Designing a nanobody against a UVR domain-containing protein

The target is a UVR domain-containing protein from Dermacoccaceae.

Target sequence: MELEETLAQLRAALNEAMHDRDQPAVMALRTAISALQNAAAVPADGRGGSIEESPSGAGATDVPRHELTPHEVQFIIETEVDLREAEAASCERLGQHERAERLRAEADALAPWTT

Starting nanobody, numbered sequentially along the chain: QVQLVESGGGLVQPGGSLRLSCAASGFDFDVYIMNWVRQPPGKGLEWVSGINGLRKFKTYADSVEGRFTIIRDNDKKMVYLQMTSLKTEDTAVYYCAKDLYYPFLFRELLEELVSEGQGTQVTVSS

A model of the two together, with the target as the first chain:
Amino acid sequence: MELEETLAQLRAALNEAMHDRDQPAVMALRTAISALQNAAAVPADGRGGSIEESPSGAGATDVPRHELTPHEVQFIIETEVDLREAEAASCERLGQHERAERLRAEADALAPWTT
Amino acid sequence: QVQLVESGGGLVQPGGSLRLSCAASGFDFDVYIMNWVRQPPGKGLEWVSGINGLRKFKTYADSVEGRFTIIRDNDKKMVYLQMTSLKTEDTAVYYCAKDLYYPFLFRELLEELVSEGQGTQVTVSS
């Protein structure tokens, strides 16, 4: 799935989660959108600091950007799920069951975009 | 304390196969994206492959897709790179690297990521 189509779907799901007051879904969807946007802002030469070299910020929009492939988009979403599942397992080992439950709910909110 | 020890490199002919290994210690291995990064002779670092922690979703650079397979064993804290159909262009020092983010996008961060290992030399030559 292309980047812009994925972002559109995530934004629609975010609006729905906000209407439903589903806070774990709101958190997960915002974070996934931000991760995709941050990855798409990386300059084509792979220099993550190029945006910081633009004093006004305007120059960042003129720099060629790395075009995320559908597979890279998928990897980012899979990793957002993976990080939450890993932290939930760590929380369970520490007896933090309520936090673990919340992290799993966050991971579940992203599940429609995972394989 | 964080240690990544690469091994398994060697001299092979084009079309040959090798399996690289990376032994990890000193960090919570299961939560990190693990990567292979390589440095061809006289060139900069090139990201090769990555795999996330629990879901083990794999990603590859275009130049190696279909030929290389990344594998992780969280119980043994090991990452592997199974290489097949090797080409002379695959000649490089190969590094194992950990990351919590998306290293395939940040070339300058590759230098920071590989500082934790010594690498293993792969030479593909007839």

Every structure and binding outcome here is a computer prediction, not a measurement.

The first trial gives the binder serine in place of Asn52 and proline in place of Phe106. The modelled interaction gets weaker, so the starting design remains the baseline. Asn52 offers a hydrogen bond to target Thr79, and Phe106 rests on target Val42, whereas the variant has no reliable placement. Both replacements may be too short to keep those contacts.

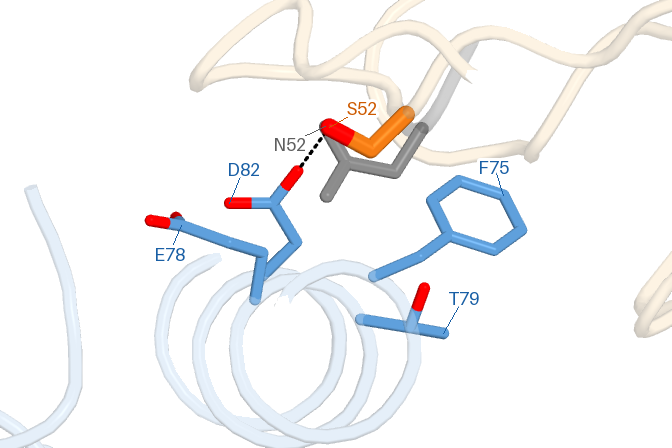
Serine in place of binder Asn52 near target Thr79 and Asp82, with the old side chain gray, the new one orange and target residues blue. Throughout, dashed lines are the polar contacts of just the one model drawn; a bond that most other predictions lack is treated as absent in the text.

Valine in place of both Ile33 and Leu105 leaves the modelled interaction about the same, and neither mutation is kept. Val105 still reaches target Ala39 and Val42. Val33 keeps target Phe75 but loses Thr79, while binder Asn52 picks up Phe75. Slightly smaller hydrophobic side chains seem tolerable here.

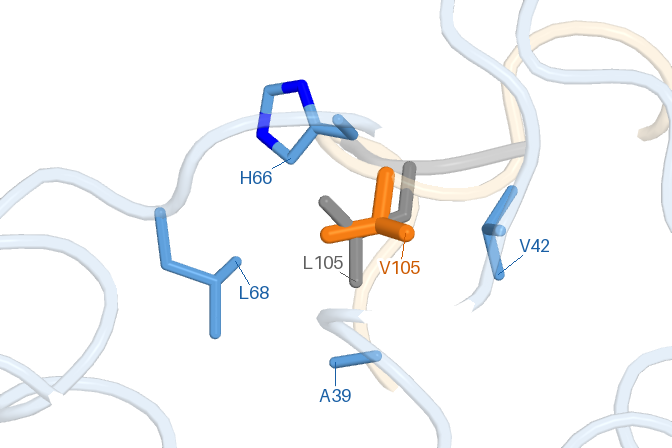
Valine in place of binder Leu105, with target Ala39 and Val42.

Next come isoleucine in place of Leu54 and threonine in place of Lys58. The modelled interaction gets stronger, and both join the baseline. The backbone hydrogen bonds persist, from position 54 to target Asp82 and from 58 to target His71, and Ile54 lies against target Glu85 and Ala86 as leucine does. Binder Asn52 now nestles against target Thr79, but such similar contacts hardly explain the gain.

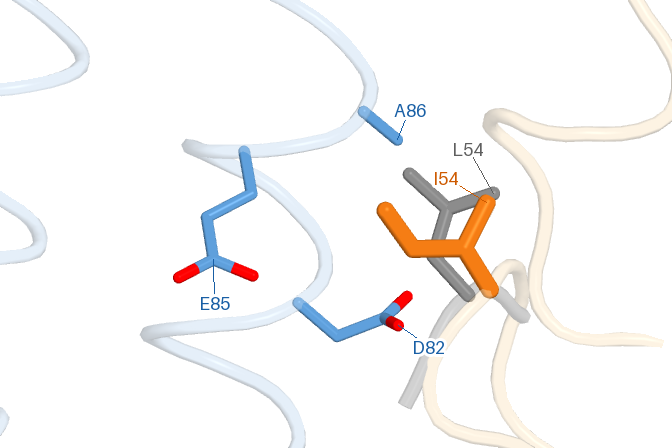
Isoleucine in place of binder Leu54, with target Asp82, Glu85 and Ala86.

With tryptophan in place of Tyr102 and glutamine in place of Leu105, the modelled interaction weakens, and the baseline stands. Tyr102 touches target Phe75, Ile76 and Thr79, and hydrogen bonds to the target's Glu80 and Ile76 backbone. Tryptophan keeps only Phe75 as the binder shifts. Position 105 merely grazes the target either way, so losing tyrosine's hydroxyl and fit is a plausible cause.

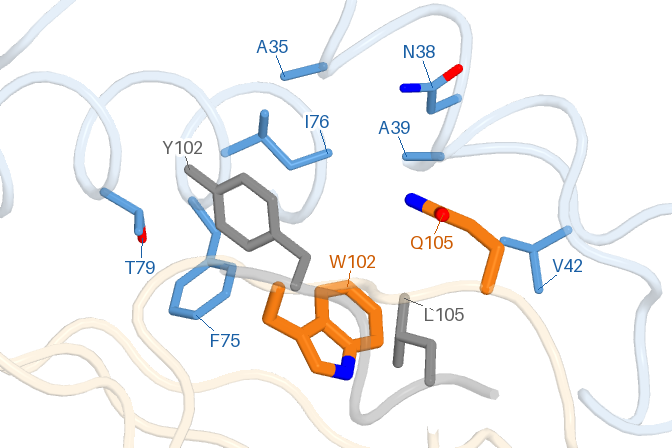
Tryptophan and glutamine in place of binder Tyr102 and Leu105, with target Val42, Phe75, Ile76 and Thr79.

Proline in place of Leu105 and alanine in place of Leu113 make the modelled interaction stronger, and both are carried forward. Neither new residue makes a lasting target contact. The binder moves, bringing its Tyr101 onto target Leu83 while giving up contacts that include a salt bridge from its Asp28 to target Arg93. The benefit may be indirect, perhaps through the shape of the long binding loop.

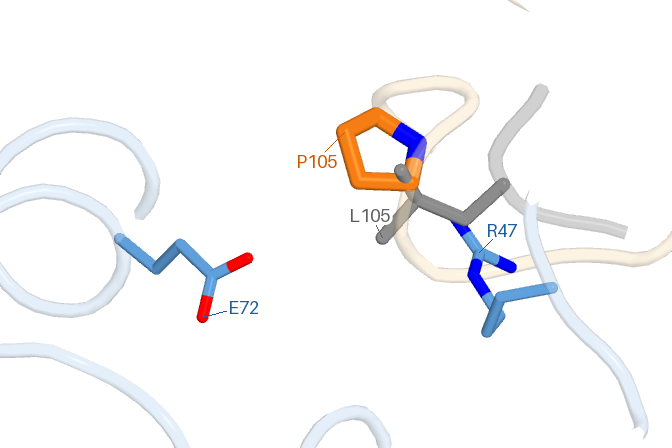
Proline in place of binder Leu105, with target Arg47 and Glu72 and the old binder overlaid on the new pose.

The sixth trial puts proline in place of Ile54 and tyrosine in place of Leu100. The modelled interaction gets far weaker, and the pair is dropped. No dependable pose emerges. Ile54 makes a backbone hydrogen bond to target Asp82, which proline, lacking an amide hydrogen, could disrupt. Leu100 only brushes target Leu83, though a bulkier ring there may also interfere.

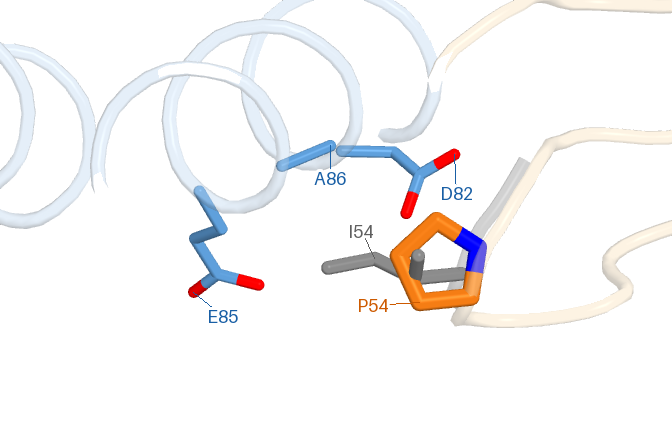
Proline in place of binder Ile54, with target Asp82, Glu85 and Ala86.

Aspartate in place of Pro105, with tyrosine in place of Phe106, gives a weaker modelled interaction and is not kept. The binder repositions: the ring at 106 leaves target Glu72 for Arg47, and Asp105 skims target Gly46. Binder Tyr102 actually gains target Phe75 and Ile76, so the contacts offer no clear explanation.

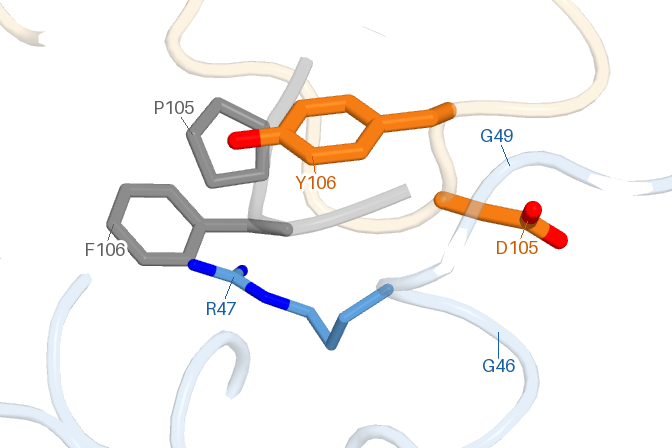
Aspartate and tyrosine in place of binder Pro105 and Phe106, with target Gly46 and Arg47 and the old binder overlaid on the new pose.

When the binder takes serine in place of Ile33 and glutamate in place of Phe104, the modelled interaction becomes much weaker, leaving the baseline unchanged. The variant cannot be placed with confidence. Serine removes hydrophobic bulk that meets target Thr79. Phe104 has no consistent target partner at this stage, but swapping its ring for a charge might disturb the loop.

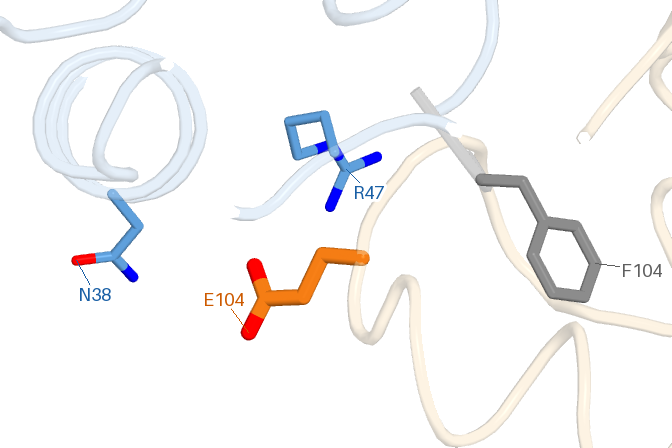
Glutamate in place of binder Phe104, with target Asn38 and Arg47 and the variant overlaid on the earlier pose.

The ninth trial tests methionine in place of Tyr101 and asparagine in place of Phe106. The modelled interaction gets weaker, and neither stays. In the altered pose, methionine preserves the contact with target Leu83, but asparagine loses phenylalanine's hold on target Glu72. That points tentatively to the missing ring at 106.

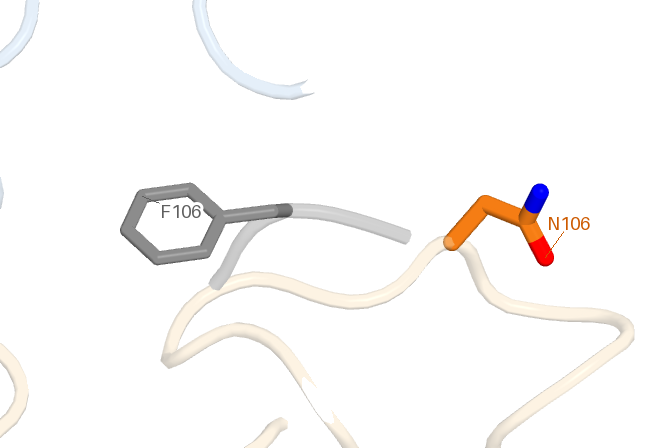
Asparagine in place of binder Phe106, with the old binder overlaid on the new pose.

Aspartate in place of Phe106 and glutamate in place of Arg107 weaken the modelled interaction greatly, so the baseline holds. The binder shifts and position 106 lets go of target Glu72. Salt bridges appear from binder Glu107 to target Arg47 and from binder Asp28 to target Arg93. Exposed charge pairs often contribute little in water, and these may not repay the lost aromatic surface.

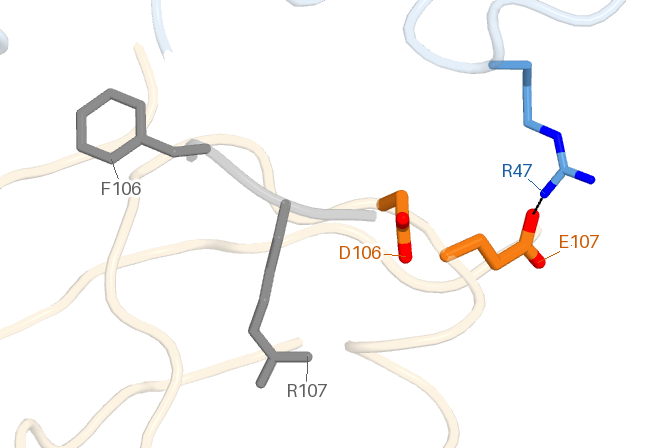
Aspartate and glutamate in place of binder Phe106 and Arg107, with target Arg47 and the old binder overlaid on the new pose.

Histidine in place of Arg55 then accompanies glutamate in place of Arg107. The modelled interaction is far weaker, and both are discarded. Arg55 forms salt bridges with target Glu78 and Glu85 and lies along target Val81 and Asp82, while the variant finds no convincing pose. Shorter and mostly neutral, histidine is unlikely to span those glutamates, although Glu107 may share the blame.

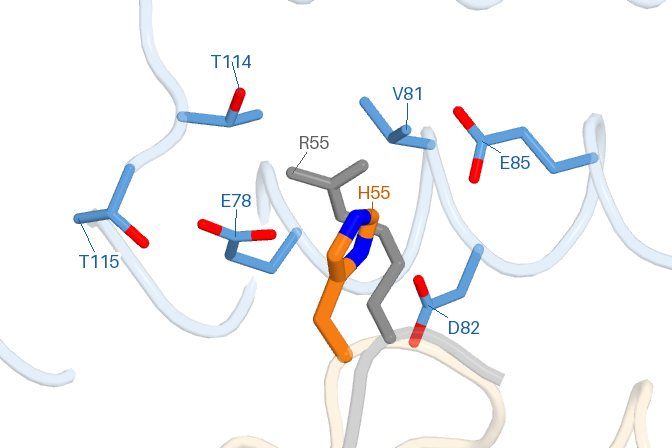
Histidine in place of binder Arg55, with target Glu78, Val81, Asp82 and Glu85.

With aspartate in place of Val31 and glutamine in place of Phe104, the modelled interaction again gets much weaker, and the baseline stays. The binder's placement becomes uncertain. Val31 makes a nonpolar contact with target Ala86, and aspartate could be repelled by that acidic helix. Losing the ring at 104 may also matter.

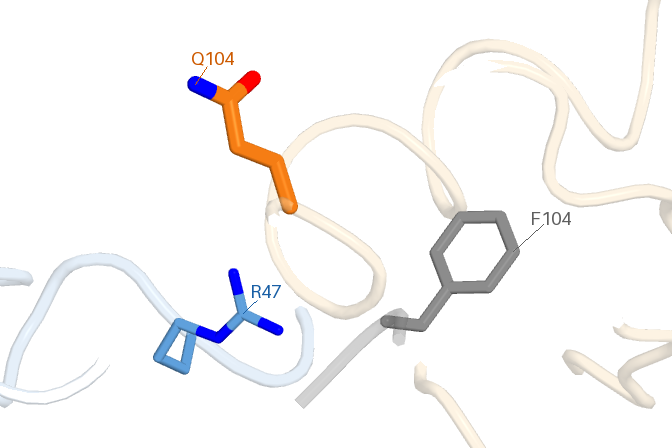
Glutamine in place of binder Phe104, with target Arg47 and the variant overlaid on the earlier pose.

The thirteenth trial introduces serine in place of Phe57 and arginine in place of Pro105. A far weaker modelled interaction follows, and neither is retained. Phe57 spreads across target His71, Gln74, Phe75 and Glu78, more surface than serine could plausibly cover. Pro105 has no regular target contact, but removing it might loosen the loop. With no trustworthy pose, both ideas remain inferences.

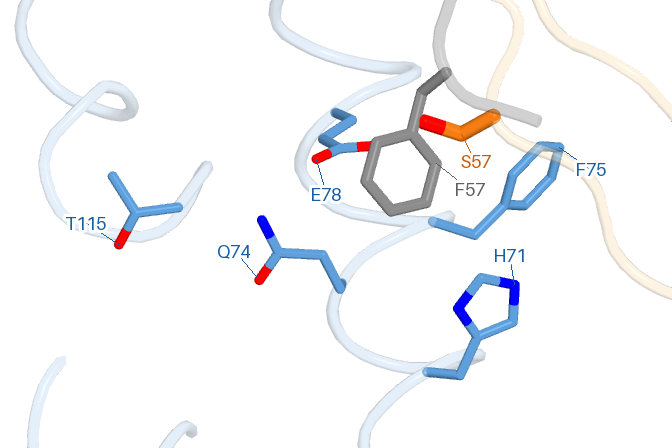
Serine in place of binder Phe57, with target His71, Gln74, Phe75 and Glu78.

Proline in place of Arg107 and isoleucine in place of Glu108 make the modelled interaction weaker and are set aside. Both original residues only graze target Gly46, as proline still does. The binder moves, with its Tyr101 losing target Leu83 and its Tyr102 gaining target Ile76, so the cost may lie in loop geometry.

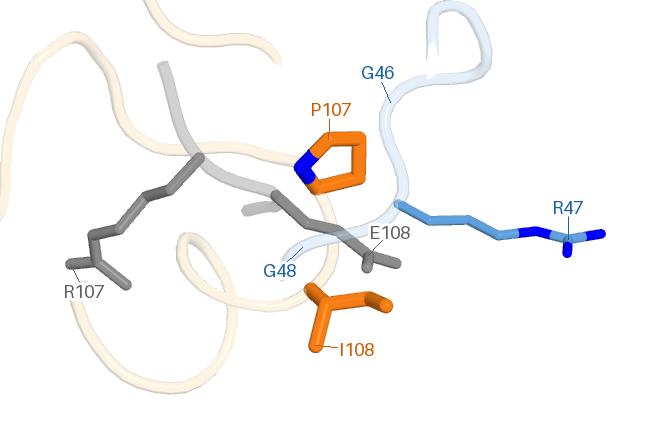
Proline and isoleucine in place of binder Arg107 and Glu108, with target Gly46, Arg47 and Gly48 and the old binder overlaid on the new pose.

Next are methionine in place of Asn52 and histidine in place of Ile54. The modelled interaction weakens sharply, and the baseline is unchanged. Both original residues sit at target Asp82, with Ile54 also meeting target Glu85 and Ala86. The variant has no settled pose, perhaps because larger side chains crowd a loop whose backbone hugs the helix.

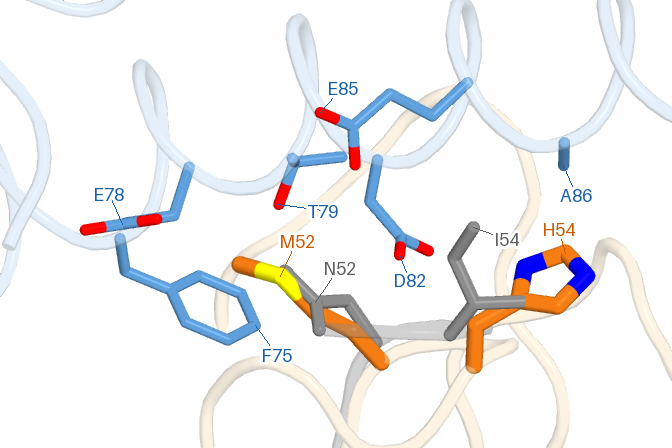
Methionine and histidine in place of binder Asn52 and Ile54, with target Thr79, Asp82, Glu85 and Ala86.

Asparagine in place of Asp30, together with valine in place of Ile33, strengthens the modelled interaction, and both enter the baseline. Asn30 lightly touches target Asp82 and Ala86. Val33 eases away from target Thr79 as binder Asn52 closes in on it. Removing a negative charge beside an acidic helix is an appealing explanation, since Val33 brings no gain in its earlier pairing, but neither mutation is tested alone.

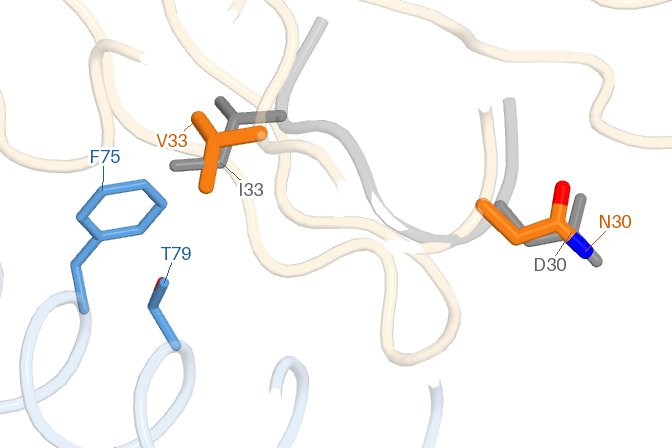
Asparagine and valine in place of binder Asp30 and Ile33, with target Phe75 and Thr79.

The seventeenth trial puts glutamine in place of Tyr101 and threonine in place of Phe106. The modelled interaction gets far weaker, and the pair is dropped. In the current baseline, Tyr101 leans on target Thr79 and Phe106 covers target Val42 and Pro43. Neither replacement keeps a stable contact, suggesting that smaller polar groups cannot stand in for these rings.

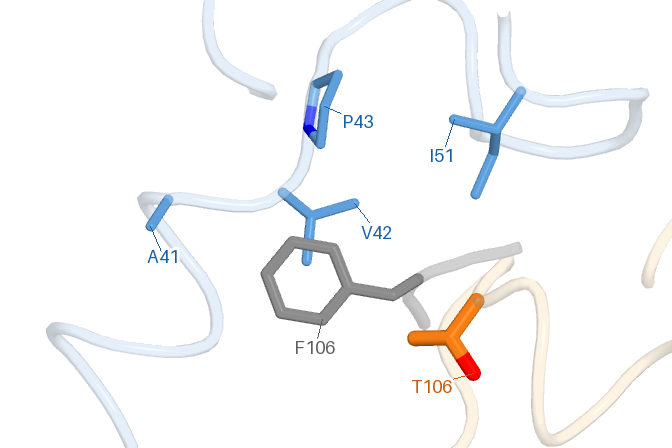
Threonine in place of binder Phe106, with target Val42, Pro43 and Ile51.

Serine in place of Asn52 and histidine in place of Phe104 leave the modelled interaction much weaker, and neither is adopted. Asn52 hydrogen bonds to target Thr79, and Phe104 now rests against target His66 and Glu72. The variant has no credible pose, echoing the first trial and hinting that serine is too short at 52, though histidine may also suit 104 poorly.

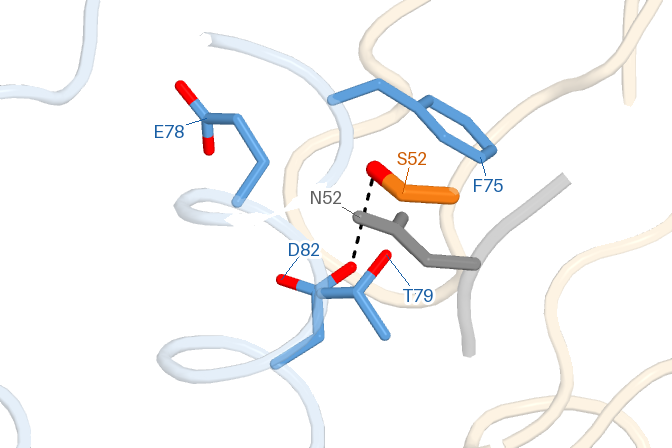
Serine in place of binder Asn52, with target Phe75, Glu78, Thr79 and Asp82.

The best design overall is: QVQLVESGGGLVQPGGSLRLSCAASGFDFNVYVMNWVRQPPGKGLEWVSGINGIRKFTTYADSVEGRFTIIRDNDKKMVYLQMTSLKTEDTAVYYCAKDLYYPFPFRELLEEAVSEGQGTQVTVSS

It differs from the start by Asn30, Val33, Ile54, Thr58, Pro105 and Ala113. Its modelled interaction is far stronger than the starting design's, although confidence in the predicted interface is only moderate.

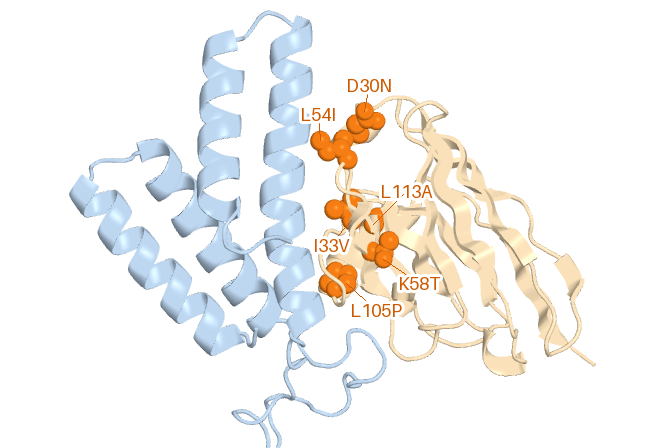
The final complex, with the target pale blue, the binder pale orange and side chains that differ from the start as orange spheres.

The predictions favor a binder that follows the target's acidic helix from His71 to Ala86. On the binder, that means asparagine at 52 to hydrogen bond with target Thr79, a backbone at 53 to 55 that can bond to target Asp82, and arginine at 55 to bridge target Glu78 and Glu85. Branched hydrophobic residues at 31 and 54 meet target Ala86, and phenylalanine at 57 covers the surface around target Phe75.

In the binder's long loop, they favor tyrosines at 101 and 102 and phenylalanines at 104 and 106, which reach the target's helices and neighboring loops, with proline at 105. Even other aromatic residues at 102 and 106 come with weaker modelled interactions. They argue against adding acidic residues at 31 or 104 to 107, trading contact rings for small polar groups, and putting proline or bulkier residues in the loop facing target Asp82. Because every trial changes two positions, these preferences are patterns across pairs, and each mutation's own share remains uncertain.